# Fitting a helical minibinder to HisH

How can a small protein cover exposed leucines while accommodating the charged and polar groups around them? This site on HisH, a subunit of imidazole glycerol phosphate synthase, mixes leucine with lysine, arginine and histidine. Burying hydrocarbon is generally favorable, but taking water away from a charge costs energy unless a partner compensates.

Target sequence: MNLKQNIVIIDYGVGNTFSVSNAIKHLGYRKVTISDQESVIDNADVLILPGVGAFEEAINNLKSLGLDEILHKTILVRKKPILGICVGMQLMATFSEENGIHNGLNWIEGKVTKLDLPAEFAVPHVGWNNVTYSNPLFGVIPSESNFYFDHSFHFDCEKKYVTGYSDYGLKVTASIQKENVFGVQFHPEKSQTNGLKLFRGFFNLIK

Starting binder, 67 residues: HAQLDELFAELRELRRELEGAPAEFLSDLDLIAEIIENAEETDDMVAFIRGLMQHLRDRYERYRAAQ

Predicted complex (target, then binder):
């Protein structure tokens, strides 16, 4: 475990940045920075893209800060690893249908659509639910693990990008991956020891 | 040193309470041990680690009650 790797949490005005930072620091990581600055992002070993709230506000905030261009270079060109959390994962899609059509970062081909569920299922999907993986996530997360969810929209993409599902009226995309781009729909910063194990597993991918 | 030593003693007791528990509980004990080993001795870290141990104990009690 490399406790001195440079971990950067992208601050674009939305997301649980302090809760994410605290969880990572509690694992023992020494270099955890919350920032929107290009020089800080360029120097990162690994990045976290948090997010809560509306897709449109989140993508507009990223663009207004020039972070869409900065992250294109850092993530798609320089191939630095990134984990998107909740709305941060959804921003990686081609577009979202939340309150109109809004283009995403298009890092992982897909779309963000409303949870359209039978009446007995509440929307938003709020609370603890199991995620099922075909293989242990990051080589260490058990094939069935419990995490905290809070979302009204979900990521709809090809199965080849999906690493885990949760059952909530339909098969909800719980986690995704394409190369160095990772995303989870749940909140590891609110998922107790399973969330801590997920963060540790993700950071241990970086040598 | 004194607070970290107390945490290790508390963790050893919790490990005895969970002897024979399913792998997921043992994996959580190993995580807590690693966190203690990497921790700076601050009141915040001590409280956080005790919270983790209490949460694990509560989860195990619920598991046992369901058996």
């Amino acid at each position: 475990m490399n406790l001195k790797q440079n971990i950067v949490i992208i601050d674009y005005g939305v997301g649980n940045t302090f809760s994410v930072s605290n969880a990572i620091k509690h694992l023992g990581y020494r270099k955890v920075t919350i920032s929107d600055q290009e020089s800080v992002i360029d120097n990162a070993d690994v990045l976290i893209l948090p997010g809560v709230g509306a897709f449109e506000e989140a993508i507009n905030n990223l663009k207004s800060l020039g972070l869409d261009e900065i992250l294109h270079k850092t993530i798609l060109v320089r191939k630095k690893p990134i984990l998107g959390i909740c709305v941060g994962m959804q921003l990686m899609a081609t577009f979202s249908e939340e309150n109109g059509i809004h283009n995403g970062l298009n890092w992982i081909e897909g779309k963000v659509t409303k949870l359209d569920l039978p009446a007995e299922f509440a929307v938003p999907h709020v609370g603890w639910n199991n995620v099922t993986y075909s293989n242990p996530l990051f080589g260490v997360i058990p094939s069935e693990s419990n995490f905290y969810f809070d979302h009204s929209f979900h990521f709809d993409c090809e199965k080849k990008y999906v690493t885990g599902y949760s059952d909530y009226g339909l098969k909800v995309t719980a986690s995704i991956q394409k190369e160095n781009v990772f995303g989870v729909q749940f909140h590891p910063e609110k998922s107790q020891t399973n969330g801590l194990k997920l963060f540790r597993g993700f950071f241990n991918l970086i040598k | 040193h004194a607070q970290l030593d107390e945490l290790f003693a508390e963790l050893r007791e919790l490990r005895r309470e969970l002897e024979g528990a399913p792998a997921e509980f043992l994996s959580d004990l190993d995580l807590i041990a690693e966190i203690i080993e990497n921790a700076e001795e601050t009141d915040d870290m001590v409280a956080f680690i005790r919270g983790l141990m209490q949460h694990l104990r509560d989860r195990y009690e619920r598991y046992r009650a369901a058996q």

All structures and outcomes here are computed predictions, presumably reasonable but not measured.

Initially, binder helix 2 sets Leu31 against target Thr193, Leu196, Lys197 and Arg200, while its Asp28 and Glu34 form salt bridges with target Lys197 and Arg200, respectively. Helix 3 meets target His26, Gln192 and Leu196. Each candidate is made from the best design so far, called the parent. Residues belong to the binder unless marked as the target's.

## 1. S27D and L31F

On helix 2, Ser27 hydrogen-bonds to target Lys197, and Leu31 rests against target Thr193, Leu196, Lys197 and Arg200. Versus the parent, this candidate is predicted to bind better, and both edits are kept.

Phe31 retains those neighbors and adds target Leu27, while Phe48 gains target Leu196. Asp27 only grazes the lysine, and Asp28 loses its packing against target Thr193. The larger ring plausibly covers the leucines more fully, though neither edit is tested alone.

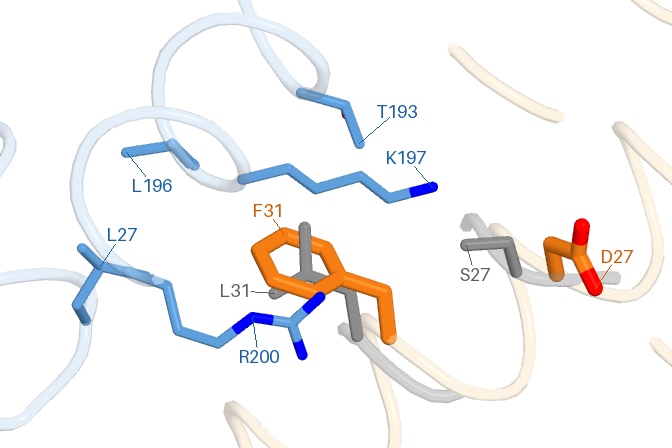
L31F and S27D beside target Leu27, Thr193, Leu196, Lys197 and Arg200, with old side chains gray, new ones orange and target residues blue. These views use one predicted model apiece and draw its polar contacts as dashes; the description keeps to bonds found in a majority of the models.

## 2. D5N, E41D and L56V

Asp5 in helix 1, Glu41 in a loop and Leu56 in helix 3 have no stable target contacts. Together, the edits seem to diminish predicted affinity greatly, so the parent stays.

The replacements find no partners either, and Glu34 loses its packing against target Arg200. The contacts do little to explain so large a loss.

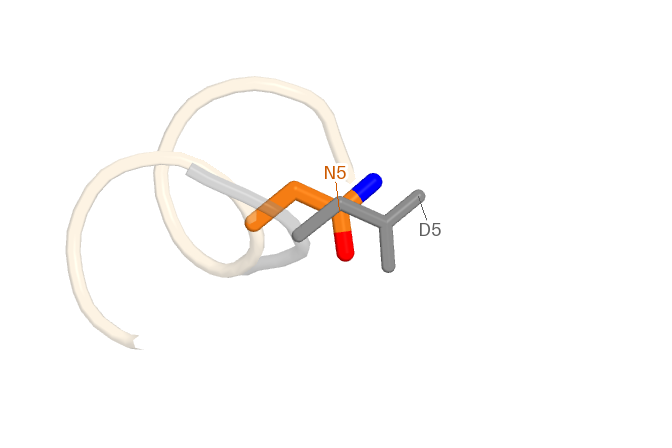
D5N, with no target residue close enough to draw.

## 3. D28Y and F48R

Asp28 pairs with target Lys197, while Phe48 on helix 3 lies against target His26 and Leu196. The change seems to hurt predicted binding badly and is dropped.

The candidate cannot be placed reliably on the target. Removing a salt bridge and bringing a positive charge against a leucine could each contribute.

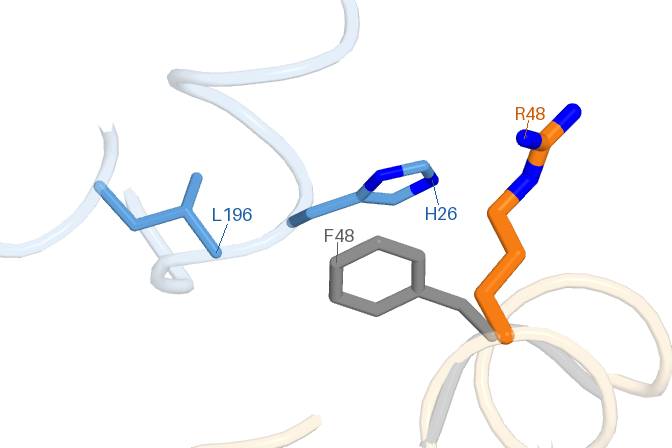
F48R laid onto the parent's pose, with target His26 and Leu196.

## 4. F31W and N38S

Phe31 covers both target Leu27 and Leu196. Further along helix 2, Asn38 touches target Leu3 and makes a backbone hydrogen bond with target Arg30. The computed outcome is a strongly destabilized complex, and the parent stands.

No dependable binding geometry emerges. Tryptophan may be too bulky, or serine too small to preserve the packing.

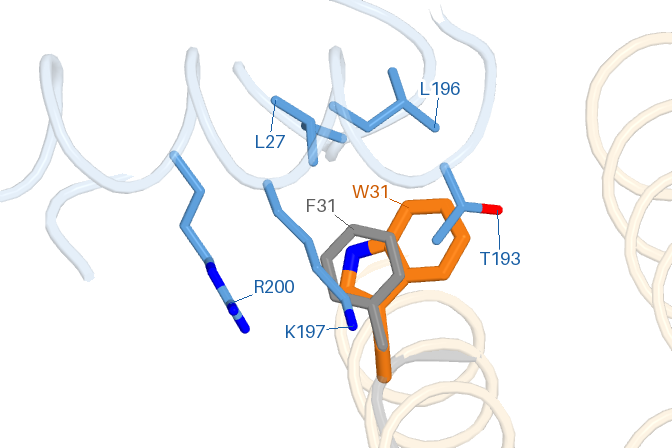
F31W laid onto the parent's pose, with target Leu27, Thr193, Leu196, Lys197 and Arg200.

## 5. A33L

Ala33 sits on helix 2 without a lasting target contact. Versus the parent, A33L is predicted to bind worse and is not kept here.

Leu33 also lacks a target partner, so the contacts leave the result unexplained.

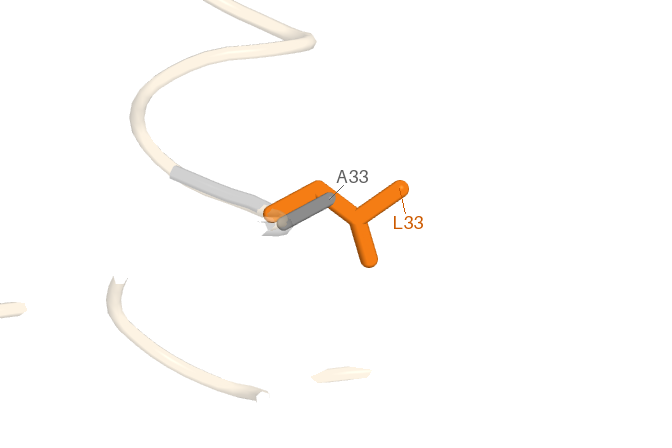
A33L, with no target residue near enough to show.

## 6. F8R, H55E and R62A

In this parent, neither Phe8 on helix 1 nor His55 and Arg62 on helix 3 engage the target consistently. The edits seem to enhance predicted affinity, and all three carry forward.

Only Glu55 reaches the target, brushing its Gln192 and Thr193. A more negative helix 3 might suit this basic site, but the comparison cannot apportion credit.

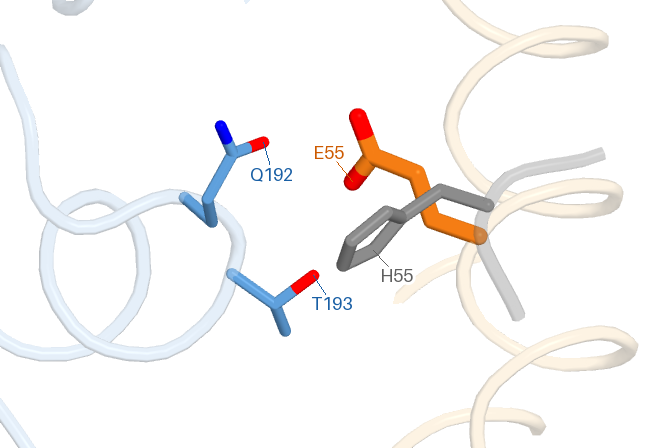
H55E beside target Gln192 and Thr193.

## 7. D27Y, I35N and N38A

Along helix 2, Asp27 grazes target Lys197, Ile35 skims target His26 and Leu27, and Asn38 meets target Leu3 and Arg30. The change seems to hurt modelled binding, and the parent remains.

Tyr27 now touches target Pro142, while Asn35 and Glu55 hydrogen-bond to target Arg200 and Thr193, respectively. Ala38 keeps the old contacts, including the backbone bond, and adds target Met1. More contacts need not mean higher predicted affinity: losing hydrocarbon at 35 or negative charge at 27 may outweigh them.

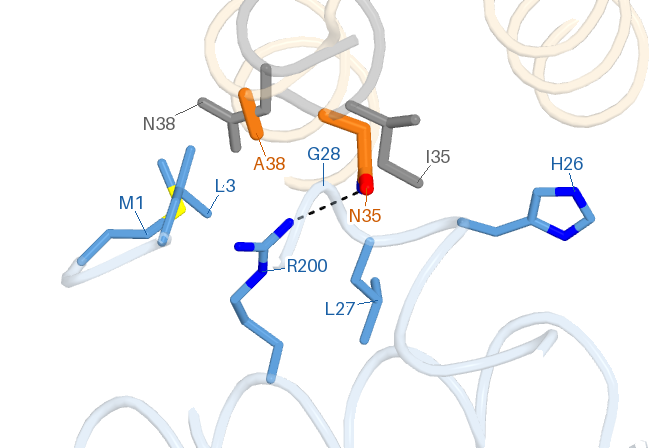
N38A and I35N with target Met1, Leu3, His26, Leu27, Gly28 and Arg200.

## 8. D28I, F31A and E55K

Asp28 bridges to target Lys197, Phe31 covers the target's central leucines, and Glu55 lightly meets target Gln192 and Thr193. The predicted outcome is a much less stable complex, so the edits are discarded.

The binder's placement becomes uncertain. Two acids and a large ring vanish at once, probably costing both charge complementarity and hydrophobic burial.

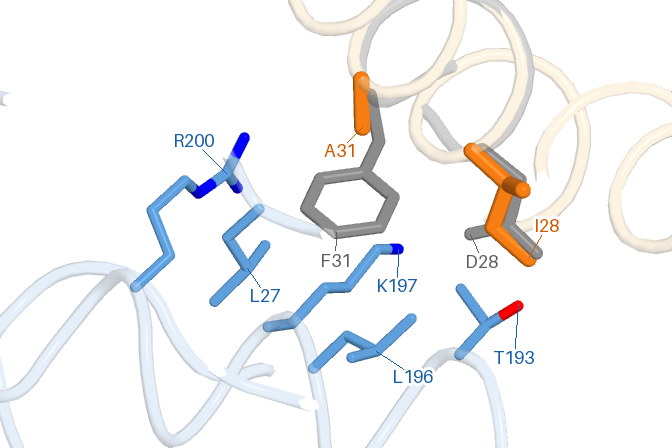
F31A and D28I laid onto the parent's pose, with target Leu27, Thr193, Leu196, Lys197 and Arg200.

## 9. F48Q

Phe48 spans target His26 and Leu196. Versus the parent, F48Q is expected to bind worse and is set aside.

Gln48 retains the histidine but loses the leucine, although Leu52 now meets target Leu196 and Glu55 settles against target Gln192. This single edit suggests that a flexible polar amide substitutes poorly for a broad nonpolar ring.

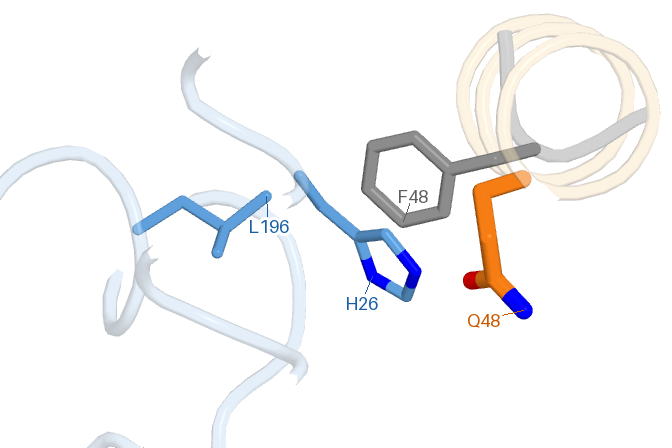
F48Q with target His26 and Leu196.

## 10. E55D

Glu55 makes glancing contact with target Gln192 and Thr193. E55D seems to leave predicted affinity essentially intact, and the parent keeps glutamate.

Asp55 just reaches target Gln192. With the charge preserved and the contact so light, one methylene apparently matters little.

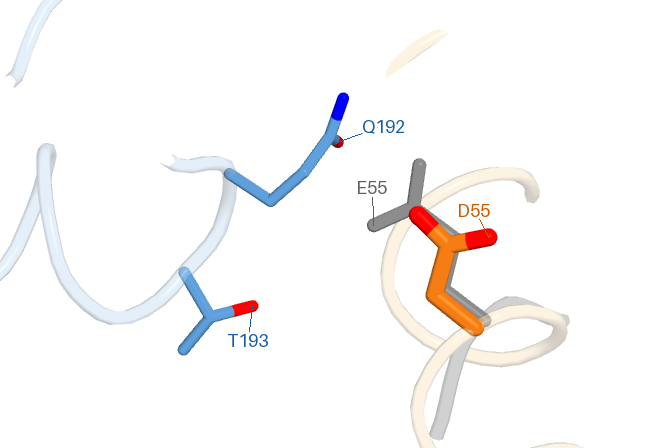
E55D with target Gln192 and Thr193.

## 11. A33L

Ala33 still has no stable target contact, but the parent now carries Arg8, Glu55 and Ala62. The A33L change seems to help predicted binding and is kept.

Leu33 finds no target partner, yet Leu52 gains packing against target Leu196, and Glu55 against target Gln192. A shift between the binder's helices is possible, though unproven. Given the opposite result in candidate 5, the effect appears to depend on the surrounding sequence.

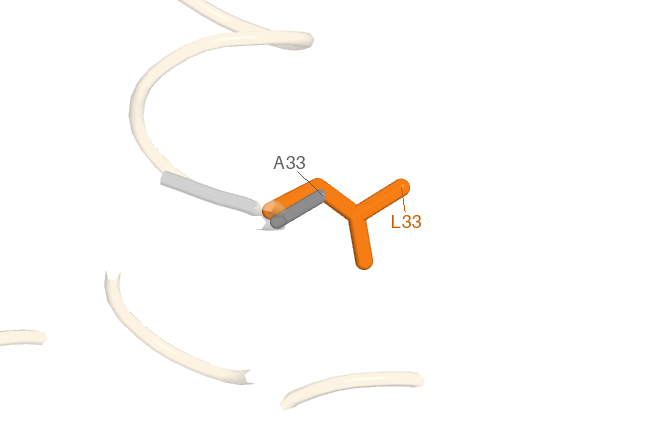
A33L, with no target residue within drawing range.

## 12. I35E, A39L and E40D

Ile35 rests on target Leu27. In the following loop, Ala39 has no regular partner and Glu40 forms a salt bridge with target Arg30. The modelled outcome is severe destabilization of the complex, and the parent stays.

Glu35 pairs with target Arg200, and Leu39 skims target His26 and Gly28. However, Asp40 loses the bridge, Phe31 loses target Leu27 and Arg200, and Glu34 loses target Met1. The new ion pair may disturb the central packing, while aspartate may be too short at 40.

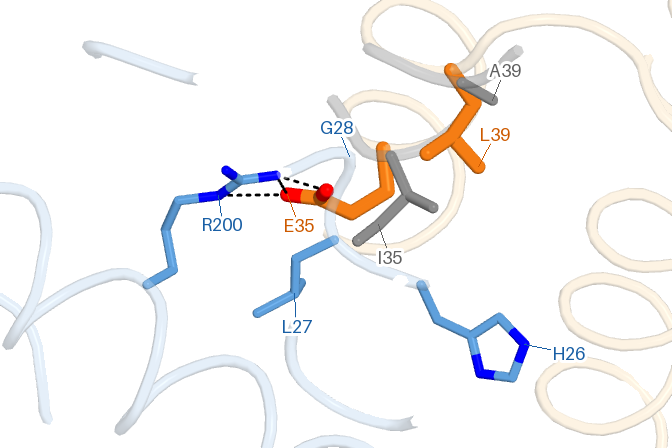
I35E and A39L with target His26, Leu27, Gly28 and Arg200.

## 13. D44L

Asp44 on helix 3 hydrogen-bonds to target His26. Versus the parent, D44L is predicted to bind far worse and is rejected.

Leu44 makes no lasting target contact, and Glu34 loses target Met1. Leucine's side chain cannot hydrogen-bond, so the edit likely removes an important polar anchor.

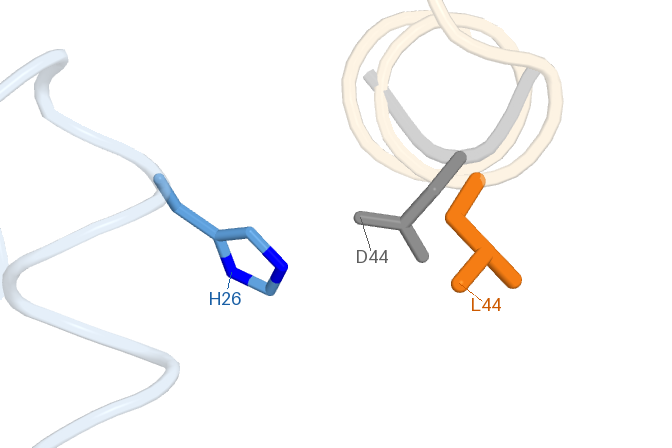
D44L with target His26.

## 14. F48V, E55R and A62R

Phe48 touches target His26 and Leu196, Glu55 touches target Gln192, and Ala62 has no steady partner. The edits seem to diminish computed affinity, and none is retained.

Val48 reaches only the histidine, which loses its hydrogen bond with Asp44. Arg55 still meets the glutamine, and Arg62 stays unengaged. The lost leucine contact echoes F48Q, though added positive charge could also contribute.

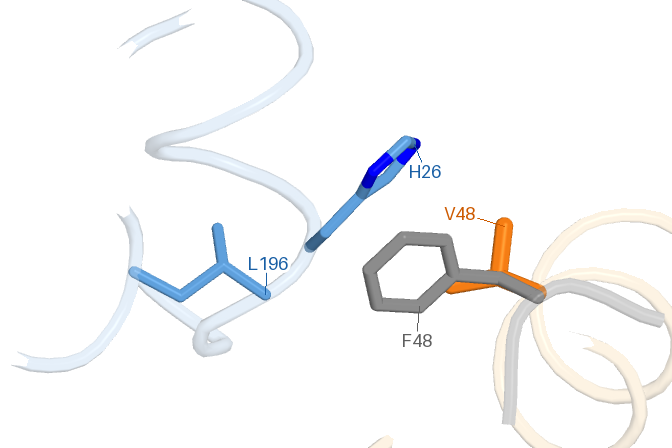
F48V with target His26 and Leu196.

## 15. E55H

Glu55 lies against target Gln192, and this edit restores the starting histidine. The change seems to hurt predicted binding, so glutamate stays.

His55 touches the same glutamine. Since aspartate is tolerated in candidate 10, negative charge may matter more here than shape. This also supports a contribution from H55E in candidate 6.

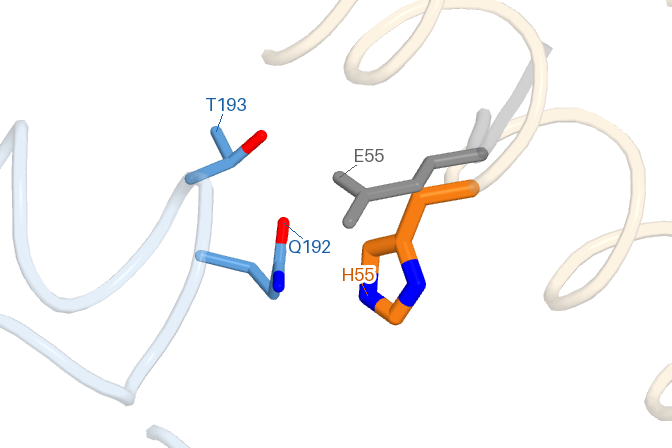
E55H with target Gln192 and Thr193.

## 16. I35M and M45Q

Ile35 contacts target Leu27, and Met45 on helix 3 lies against target His26. The predicted outcome is a less stable complex, and the parent is retained.

Met35 keeps the leucine contact, while Gln45 trades histidine packing for a hydrogen bond to the backbone of target Lys25. That bond may not repay the lost packing, and flexible methionine may cost more to order than isoleucine.

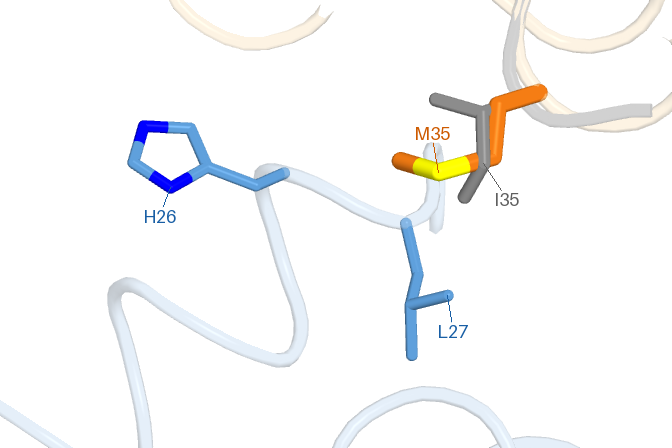
I35M with target His26 and Leu27.

## The final design and what the target wants

Candidate 11 is the best overall, carrying F8R, S27D, L31F, A33L, H55E and R62A. It is predicted to bind far better than the start, with a confidently modelled interface.

Final sequence: HAQLDELRAELRELRRELEGAPAEFLDDLDFILEIIENAEETDDMVAFIRGLMQELRDRYEAYRAAQ

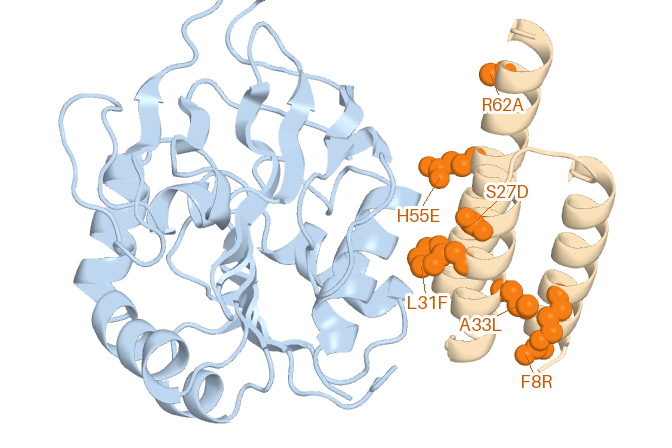
The final complex, with the target pale blue, the binder pale orange and side chains that differ from the start as orange spheres.

The predictions favor a nonpolar center, with Phe31, Ile35, Phe48 and Leu52 covering target Leu27 and Leu196. At target His26, they favor a hydrogen bond from Asp44 and packing from Met45 and Phe48. Around this center, Asp28, Glu34 and Glu40 pair with target Lys197, Arg200 and Arg30, respectively, Asn38 meets target Met1 and Leu3, and either acid suits position 55.

Single edits support the preferences at 44, 48 and 55, while the rest are inferred from contacts and combined edits. On that evidence, the predictions favor keeping the acidic rim and avoiding leucine at 44, small or polar residues at 48, polar residues at 35, and side chains much larger or smaller than phenylalanine at 31.